Biochemist: What is the target, and where is its site?

Structural biologist: It is a DUF1090 domain-containing protein from Vibrio, possibly just one domain of it. The site is helical and mixes charged and hydrophobic side chains. Every structure and outcome here is a computed prediction, not a laboratory measurement.

Biochemist: The target sequence is MKKRTLVTGLLVLLPVCSALAKPQLTGCAAKEHDIKQQIEQAHKHNNPHRADGLHKALREVREHCTDESLRRERLSDVHEKEHEVTQRLRDLDEAKQSGNPEKIEKRKKKLKEARQELAEAKAELSK

The starting nanobody, numbered sequentially along its chain, is EVQLVESGGGVVQPGGSLRLSCVASRISLLLMAMAWYRQTPGNQRDWLATISFLGITEYADSVKGRFTVSRDNAKNTVYLQMNSLRPEDTALYYCRDQSEDYWGQGTLVTVSS

Predicted complex (target, then binder):
């Protein structure tokens, strides 16, 4: 399913022609919303230490988060995970040259893990 | 279905140059690292170069300084510029998507007198 990620300001616009789709929060607005929901849950469970930590996190997001800085950080994470995949591919290539089946299988497992982490980092770009 | 199609191979004299292209369809290269490999008969595919989605490049020692990988995201295409070609560069050349592990069909490069 295709998700339309829209960053909305203080106004929520509901386009008449957008069928049944609603704008979804992304980026810094989504981080702020998520923290606010966690604060509500901390109050519901009478957890003042968790609530205090969440209020600090909320201030940090409000003071320092921009959509540009968040995207740049997430892209840096994707690049780091791509580098890991590249290195695990070279490790596998070396193992294949050796012909050792146990070494090859170990390197295939490491490559699969690196690709999973890359996929997770890419998924963060749309949140 | 996803396809990677290499082109630009051919016959060239030693010292010559060729530019290979890899065009992707049904998949965007925008957030993908792409690699070039080559293969001679009876051998495994050898890694040559990788280009990250940010354009950062790495090269095998055997081709460093002679080969340059680049990308054009608007054309969904990756290139391999091959200069100072040698007879030992004769091979079938492949592009590869390192994330989802797609391969092209290959394009043949022959370097001979």
């Amino acid at each position: 399913m295709k998700k339309r990620t829209l960053v909305t300001g203080l106004l929520v616009l509901l386009p008449v022609c957008s069928a049944l789709a609603k704008p979804q929060l992304t980026g810094c607005a989504a981080k702020e919303h998520d923290i606010k929901q966690q604060i509500e849950q901390a109050h519901k469970h009478n957890n003042p230490h968790r609530a205090d930590g969440l209020h600090k996190a909320l201030r940090e997001v409000r003071e320092h988060c921009t959509d540009e800085s968040l995207r740049r950080e997430r892209l840096s994470d994707v690049h780091e995970k791509e580098h890991e995949v590249t290195q695990r591919l070279r490790d596998l290539d070396e193992a294949k040259q050796s012909g050792n089946p146990e070494k090859i299988e170990k390197r295939k497992k490491k490559l699969k893990e690196a690709r999973q982490e890359l996929a997770e980092a890419k998924a963060e770009l749309s949140k | 279905e996803v396809q990677l199609v290499e082109s630009g191979g051919g016959v060239v004299q030693p010292g010559g140059s060729l530019r290979l292209s890899c065009v992707a369809s049904r998949i965007s290269l925008l957030l993908m690292a792409m690699a070039w490999y080559r293969q001679t008969p009876g051998n495994q595919r050898d890694w040559l170069a990788t280009i990250s989605f940010l354009g950062i490049t790495e090269y095998a020692d055997s081709v460093k300084g002679r080969f340059t990988v680049s990308r054009d995201n608007a054309k969904n295409t990756v290139y391999l510029q091959m200069n100072s070609l040698r007879p030992e560069d004769t091979a079938l050349y492949y592009c590869r998507d390192q994330s989802e592990d797609y391969w092209g069909q290959g394009t043949l490069v022959t370097v001979s007198s």

What does L to F at position 31 do?

Structural biologist: In CDR1, the binder's L31 rests against the target's L125 and makes a backbone hydrogen bond to K122. The mutation is predicted to be damaging. No reliable pose emerges, so the cause is unclear.

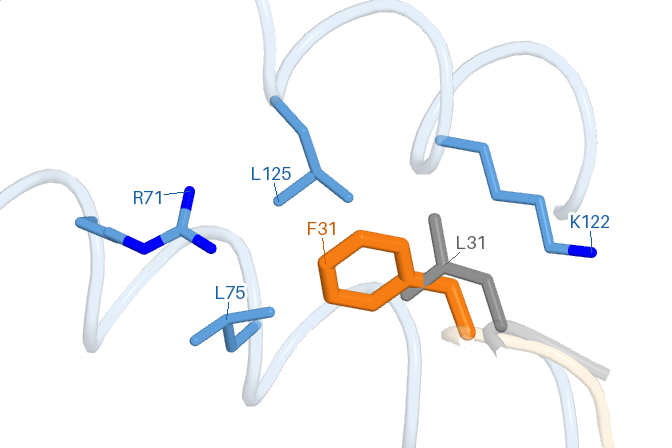
L to F at position 31 near target K122 and L125, with the old side chain gray, the new one orange and target residues blue. Each close-up shows one of several predicted models, with close polar atoms joined by dashes; the text follows the consensus of the predictions, so the two can differ.

Biochemist: And F to L at position 53?

Structural biologist: This CDR2 ring lies across target L75, V78, H79 and E82. The modelled interface deteriorates, and the mutant cannot be placed confidently. Leucine may cover too little of that patch.

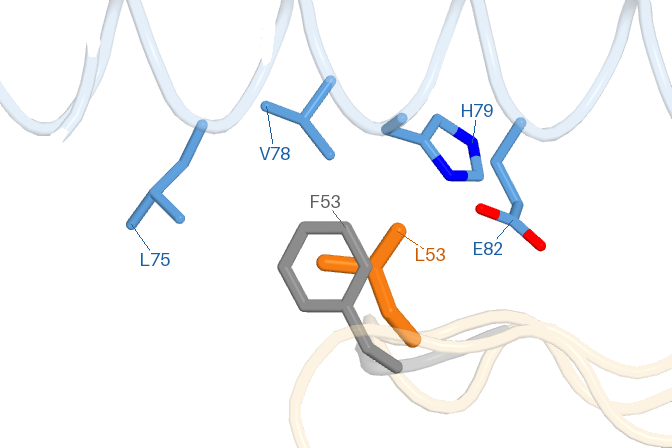
F to L at position 53, with target L75, V78, H79 and E82.

Biochemist: What about L to F at position 31 with Q to L at position 98?

Structural biologist: L31 meets K122 and L125 as before. Q98, in CDR3, touches target L89 and hydrogen-bonds to T86 and, through backbone, R115. The pair is predicted to be severely damaging, with no dependable pose. Since F31 alone costs less, L98 probably adds harm, perhaps because leucine cannot make a side-chain hydrogen bond.

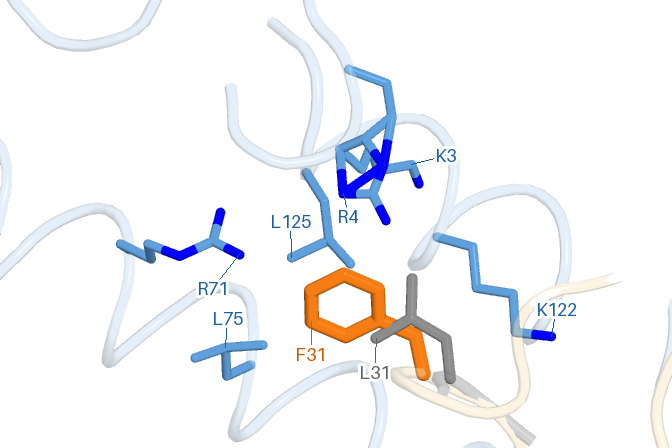
L to F at position 31 in the double mutant, with target residues including L75, K122 and L125.

Biochemist: How about L to Q at position 54?

Structural biologist: L54, in CDR2, leans on target H79. This mutant is predicted to bind more weakly. Its placement is uncertain, though an amide may replace that nonpolar contact poorly.

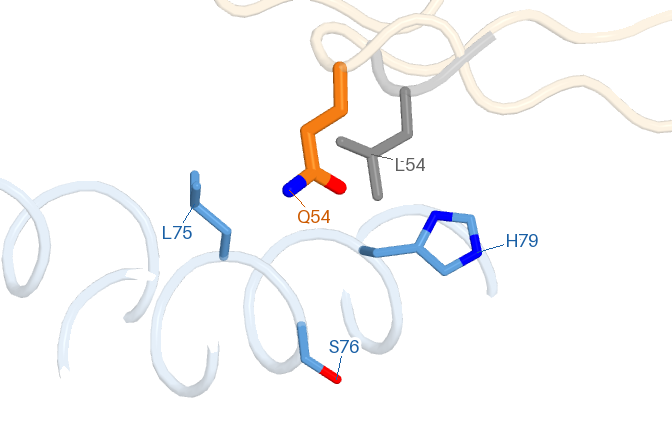
L to Q at position 54, with target L75, S76 and H79.

Biochemist: And L to E at position 54?

Structural biologist: The same leucine against H79 is replaced, and the modelled interface deteriorates sharply. No trustworthy pose explains it, but comparison with glutamine suggests that negative charge is especially unwelcome here.

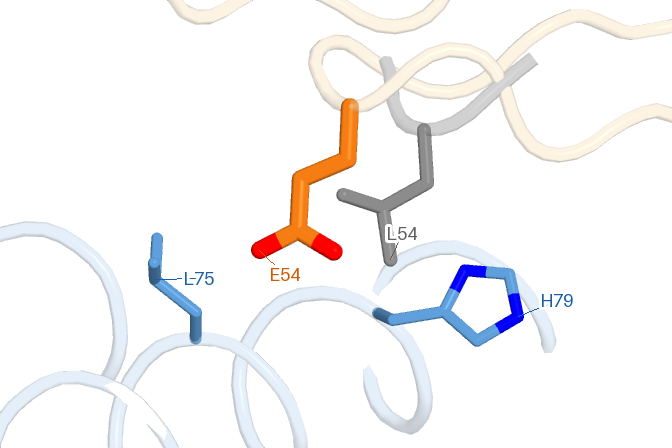
L to E at position 54, with target L75 and H79.

Biochemist: Take L to R at position 54 with R to N at position 96.

Structural biologist: L54 touches H79, while R96 in CDR3 touches target L89 and sits near the like-charged R115. The pair is predicted to be advantageous and becomes the incumbent. Neither new residue holds a steady target contact. The pose shifts: binder L31 leaves K122 and L125 for L75 and H79, and binder Y37 hydrogen-bonds to R115. Relief of charge repulsion is plausible, but neither mutation can be credited alone.

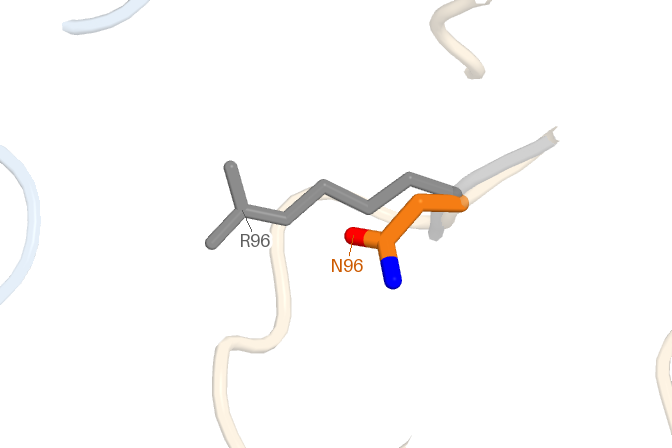
R to N at position 96, with the old binder laid onto the new pose and no target residue close enough to draw.

Biochemist: What happens with A to N at position 33?

Structural biologist: A33, in CDR1, sits against target E82 and makes a backbone hydrogen bond to it. The mutant is predicted to bind far more weakly, and its pose is unresolved. A polar side chain may be a poor fit here.

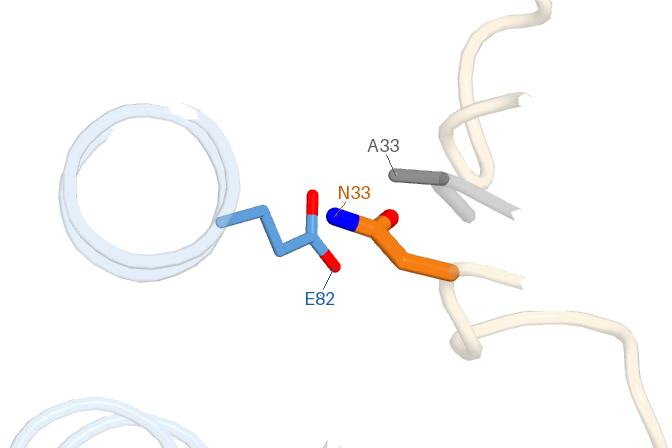
A to N at position 33, with target E82.

Biochemist: And A to D at position 33 with T to N at position 50?

Structural biologist: A33 holds E82, and T50 in CDR2 rests on target T86. Together the mutations are predicted to be highly damaging. In a shifted pose, N50 hydrogen-bonds to T86 and D33 forms a salt bridge with K122. However, D33 loses the backbone bond to E82 and brings negative charge beside it. That may outweigh the gains, although the mutations are not separated.

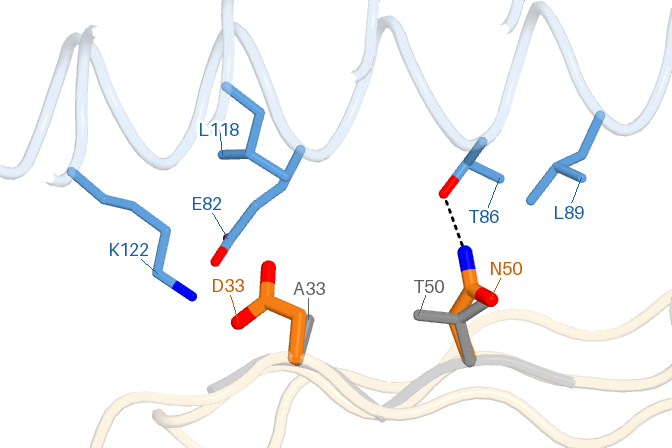
A to D at position 33 and T to N at position 50 near target E82, T86 and K122, with the old binder laid onto the new pose.

Biochemist: What of M to T at position 32?

Structural biologist: This CDR1 methionine only grazes target E82. The modelled interface improves, making this mutant the incumbent. T32 merely brushes E82 and K122, which explains little. Elsewhere, binder R45, W47 and F53 gain contacts with K96, T86 and L75 respectively, while contacts with D93 disappear. The effect may be indirect, through loop shape.

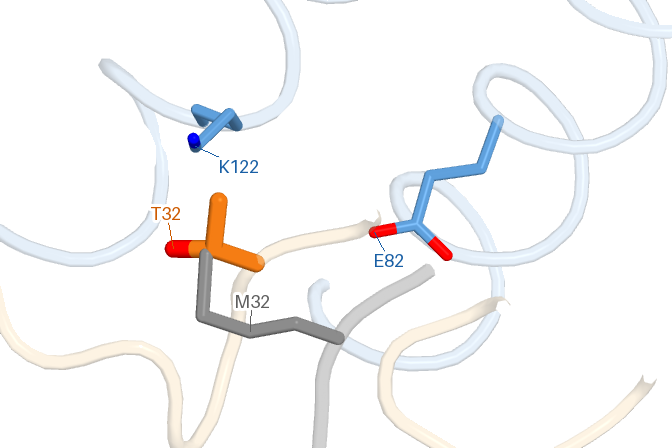
M to T at position 32, with target E82 and K122.

Biochemist: How does L to F at position 31 fare in this background?

Structural biologist: L31 now lies against target L75. The mutation is predicted to be tolerated, with essentially no change, so the incumbent stays. F31 touches L75 too. The shifted pose may accommodate a ring better than the starting one.

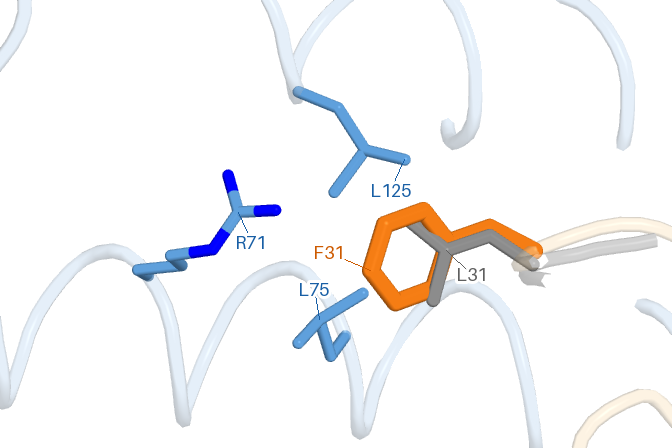
L to F at position 31, with target R71, L75 and L125.

Biochemist: And L to M at position 31 with F to K at position 53?

Structural biologist: L31 touches L75, while F53 spans L75, V78, H79 and E82, with a backbone hydrogen bond to E82. Here the modelled interface deteriorates badly, leaving no credible pose. Putting a charge on that partly hydrophobic patch is a likely cause, but M31 may contribute.

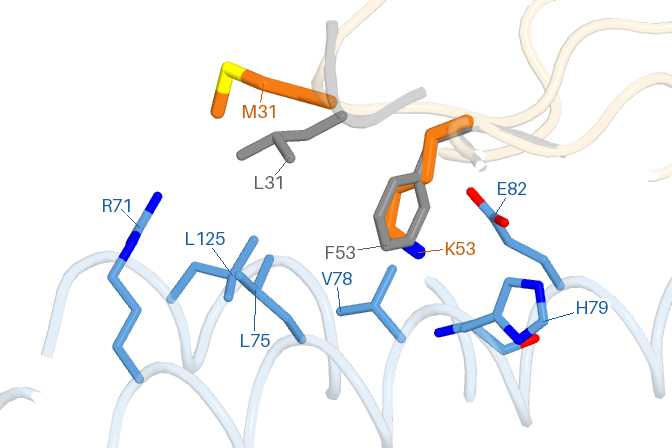
L to M at position 31 and F to K at position 53 near target L75, V78, H79 and E82, with the mutant laid onto the earlier pose.

Biochemist: What about F to W at position 53?

Structural biologist: F53 covers that same patch. With tryptophan, the nanobody is predicted to bind more weakly. W53 retains only H79, which the neighbouring binder R54 stops touching. The larger ring apparently cannot settle where phenylalanine does.

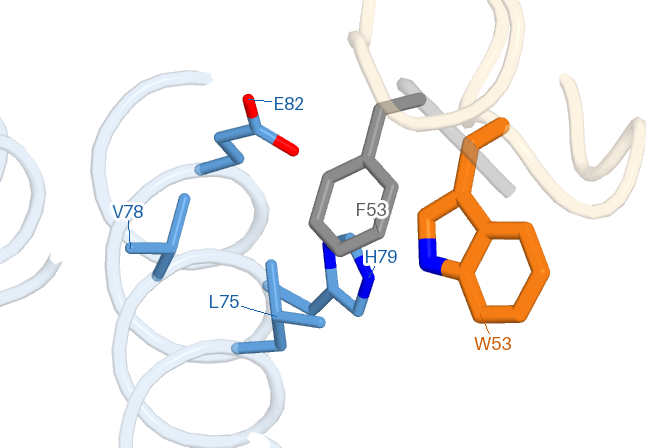
F to W at position 53, with target L75, V78, H79 and E82.

Biochemist: And R to N at position 54?

Structural biologist: In the incumbent, R54 rests on target H79. The mutation is predicted to be damaging. N54 has no lasting contact, and binder F53 slips off L75 and V78. Arginine's long hydrocarbon stem may supply packing that a short amide cannot.

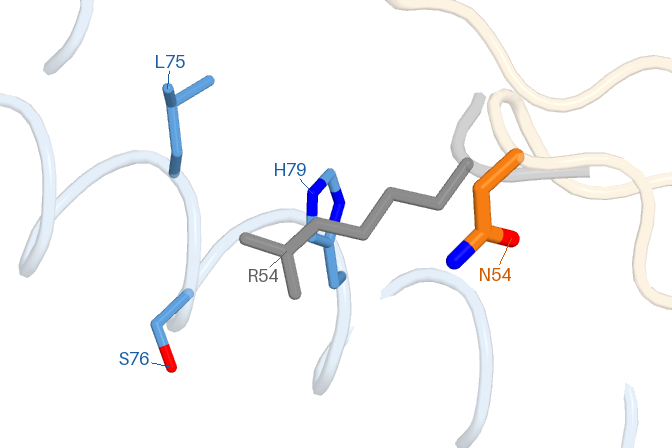
R to N at position 54, with target L75, S76 and H79.

Biochemist: What does I to S at position 56 do?

Structural biologist: I56, in CDR2, now scarcely reaches target H79. The modelled interface deteriorates. Serine's contact is equally marginal, so local contacts do not explain this. Farther away, binder L31 returns to K122 and L125, and Y37 loses L89 and R115.

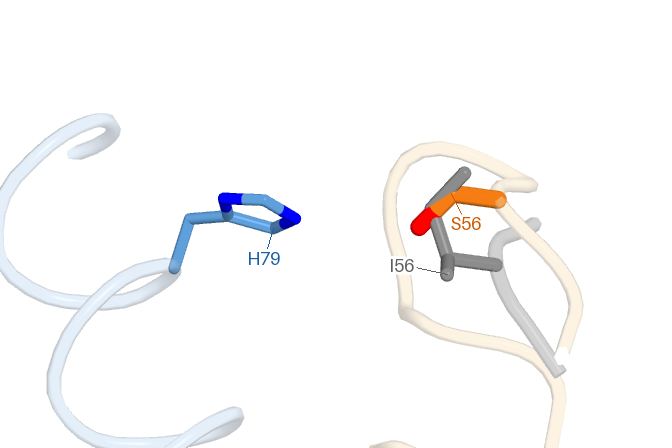
I to S at position 56, with target H79.

Biochemist: How about A to L at position 33?

Structural biologist: A33 has its packing and backbone bond with target E82. This mutant is predicted to bind more tightly and takes over as the incumbent. L33 keeps both interactions and also reaches V85 and L118, probably covering hydrophobic surface that alanine leaves open and that asparagine or aspartate would suit poorly. Binder T50 gains a hydrogen bond to T86 and D97 a salt bridge with K122, although L31 leaves L75.

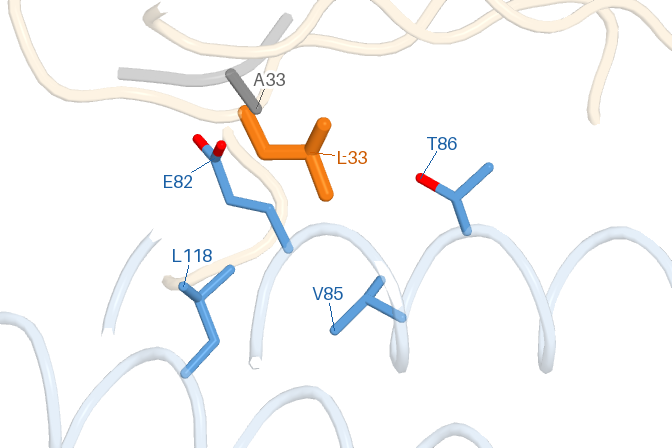
A to L at position 33, with target E82, V85, T86 and L118.

Biochemist: And Y to D at position 59?

Structural biologist: Y59, in CDR2, makes a backbone hydrogen bond to target R90. The mutation is predicted to be tolerated, with no clear gain, and the incumbent remains. D59 keeps the bond, presumably because it does not depend on the side chain.

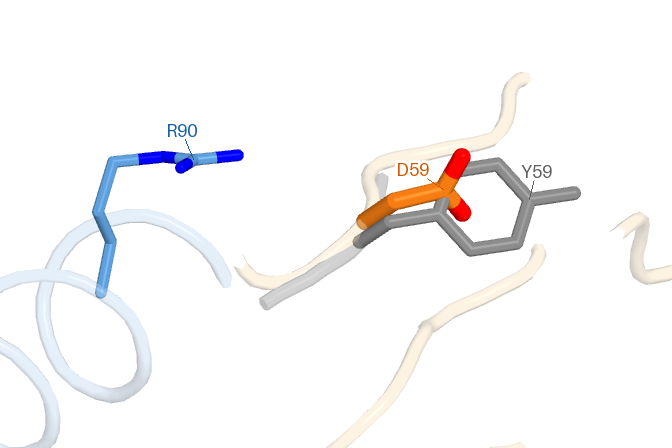
Y to D at position 59, with target R90.

Biochemist: Which design comes out best overall?

Structural biologist: The one carrying T32, L33, R54 and N96. Its modelled interface is confident and greatly improved over the start. Its sequence is EVQLVESGGGVVQPGGSLRLSCVASRISLLLTLMAWYRQTPGNQRDWLATISFRGITEYADSVKGRFTVSRDNAKNTVYLQMNSLRPEDTALYYCNDQSEDYWGQGTLVTVSS

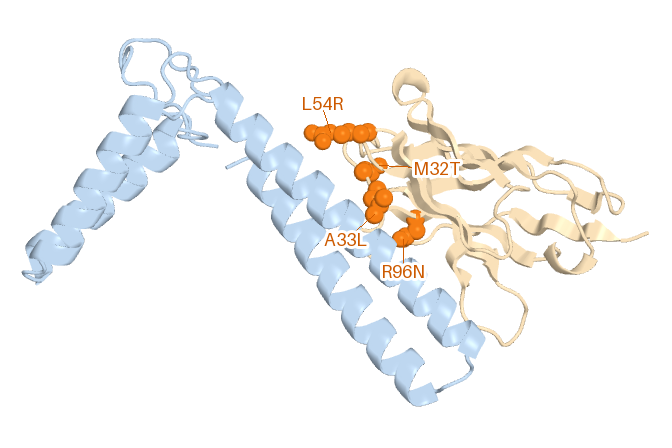
The final complex, with the target pale blue, the binder pale orange and side chains that differ from the start as orange spheres.

Biochemist: So what does this target want from a binder?

Structural biologist: The predictions favor well-fitted hydrophobic side chains: phenylalanine at binder position 53 across target L75, V78, H79 and E82, and leucine at 33 reaching V85 and L118. They also favor arginine at 54 against H79, threonine at 32 and isoleucine at 56.

Around these, polar binder residues meet the target's positive charges. In the final model, D46 pairs with K96, E58 and D61 with R90, and D97 with K122, while N96 and Q98 hydrogen-bond to R115. Most of these contacts are not probed individually.

The predictions argue against asparagine at 33, glutamate or amides at 54, and leucine or tryptophan at 53. Evidence from paired mutations also cautions, less firmly, against aspartate at 33, lysine at 53, leucine at 98 and positive charge at 96 beside the target's R115.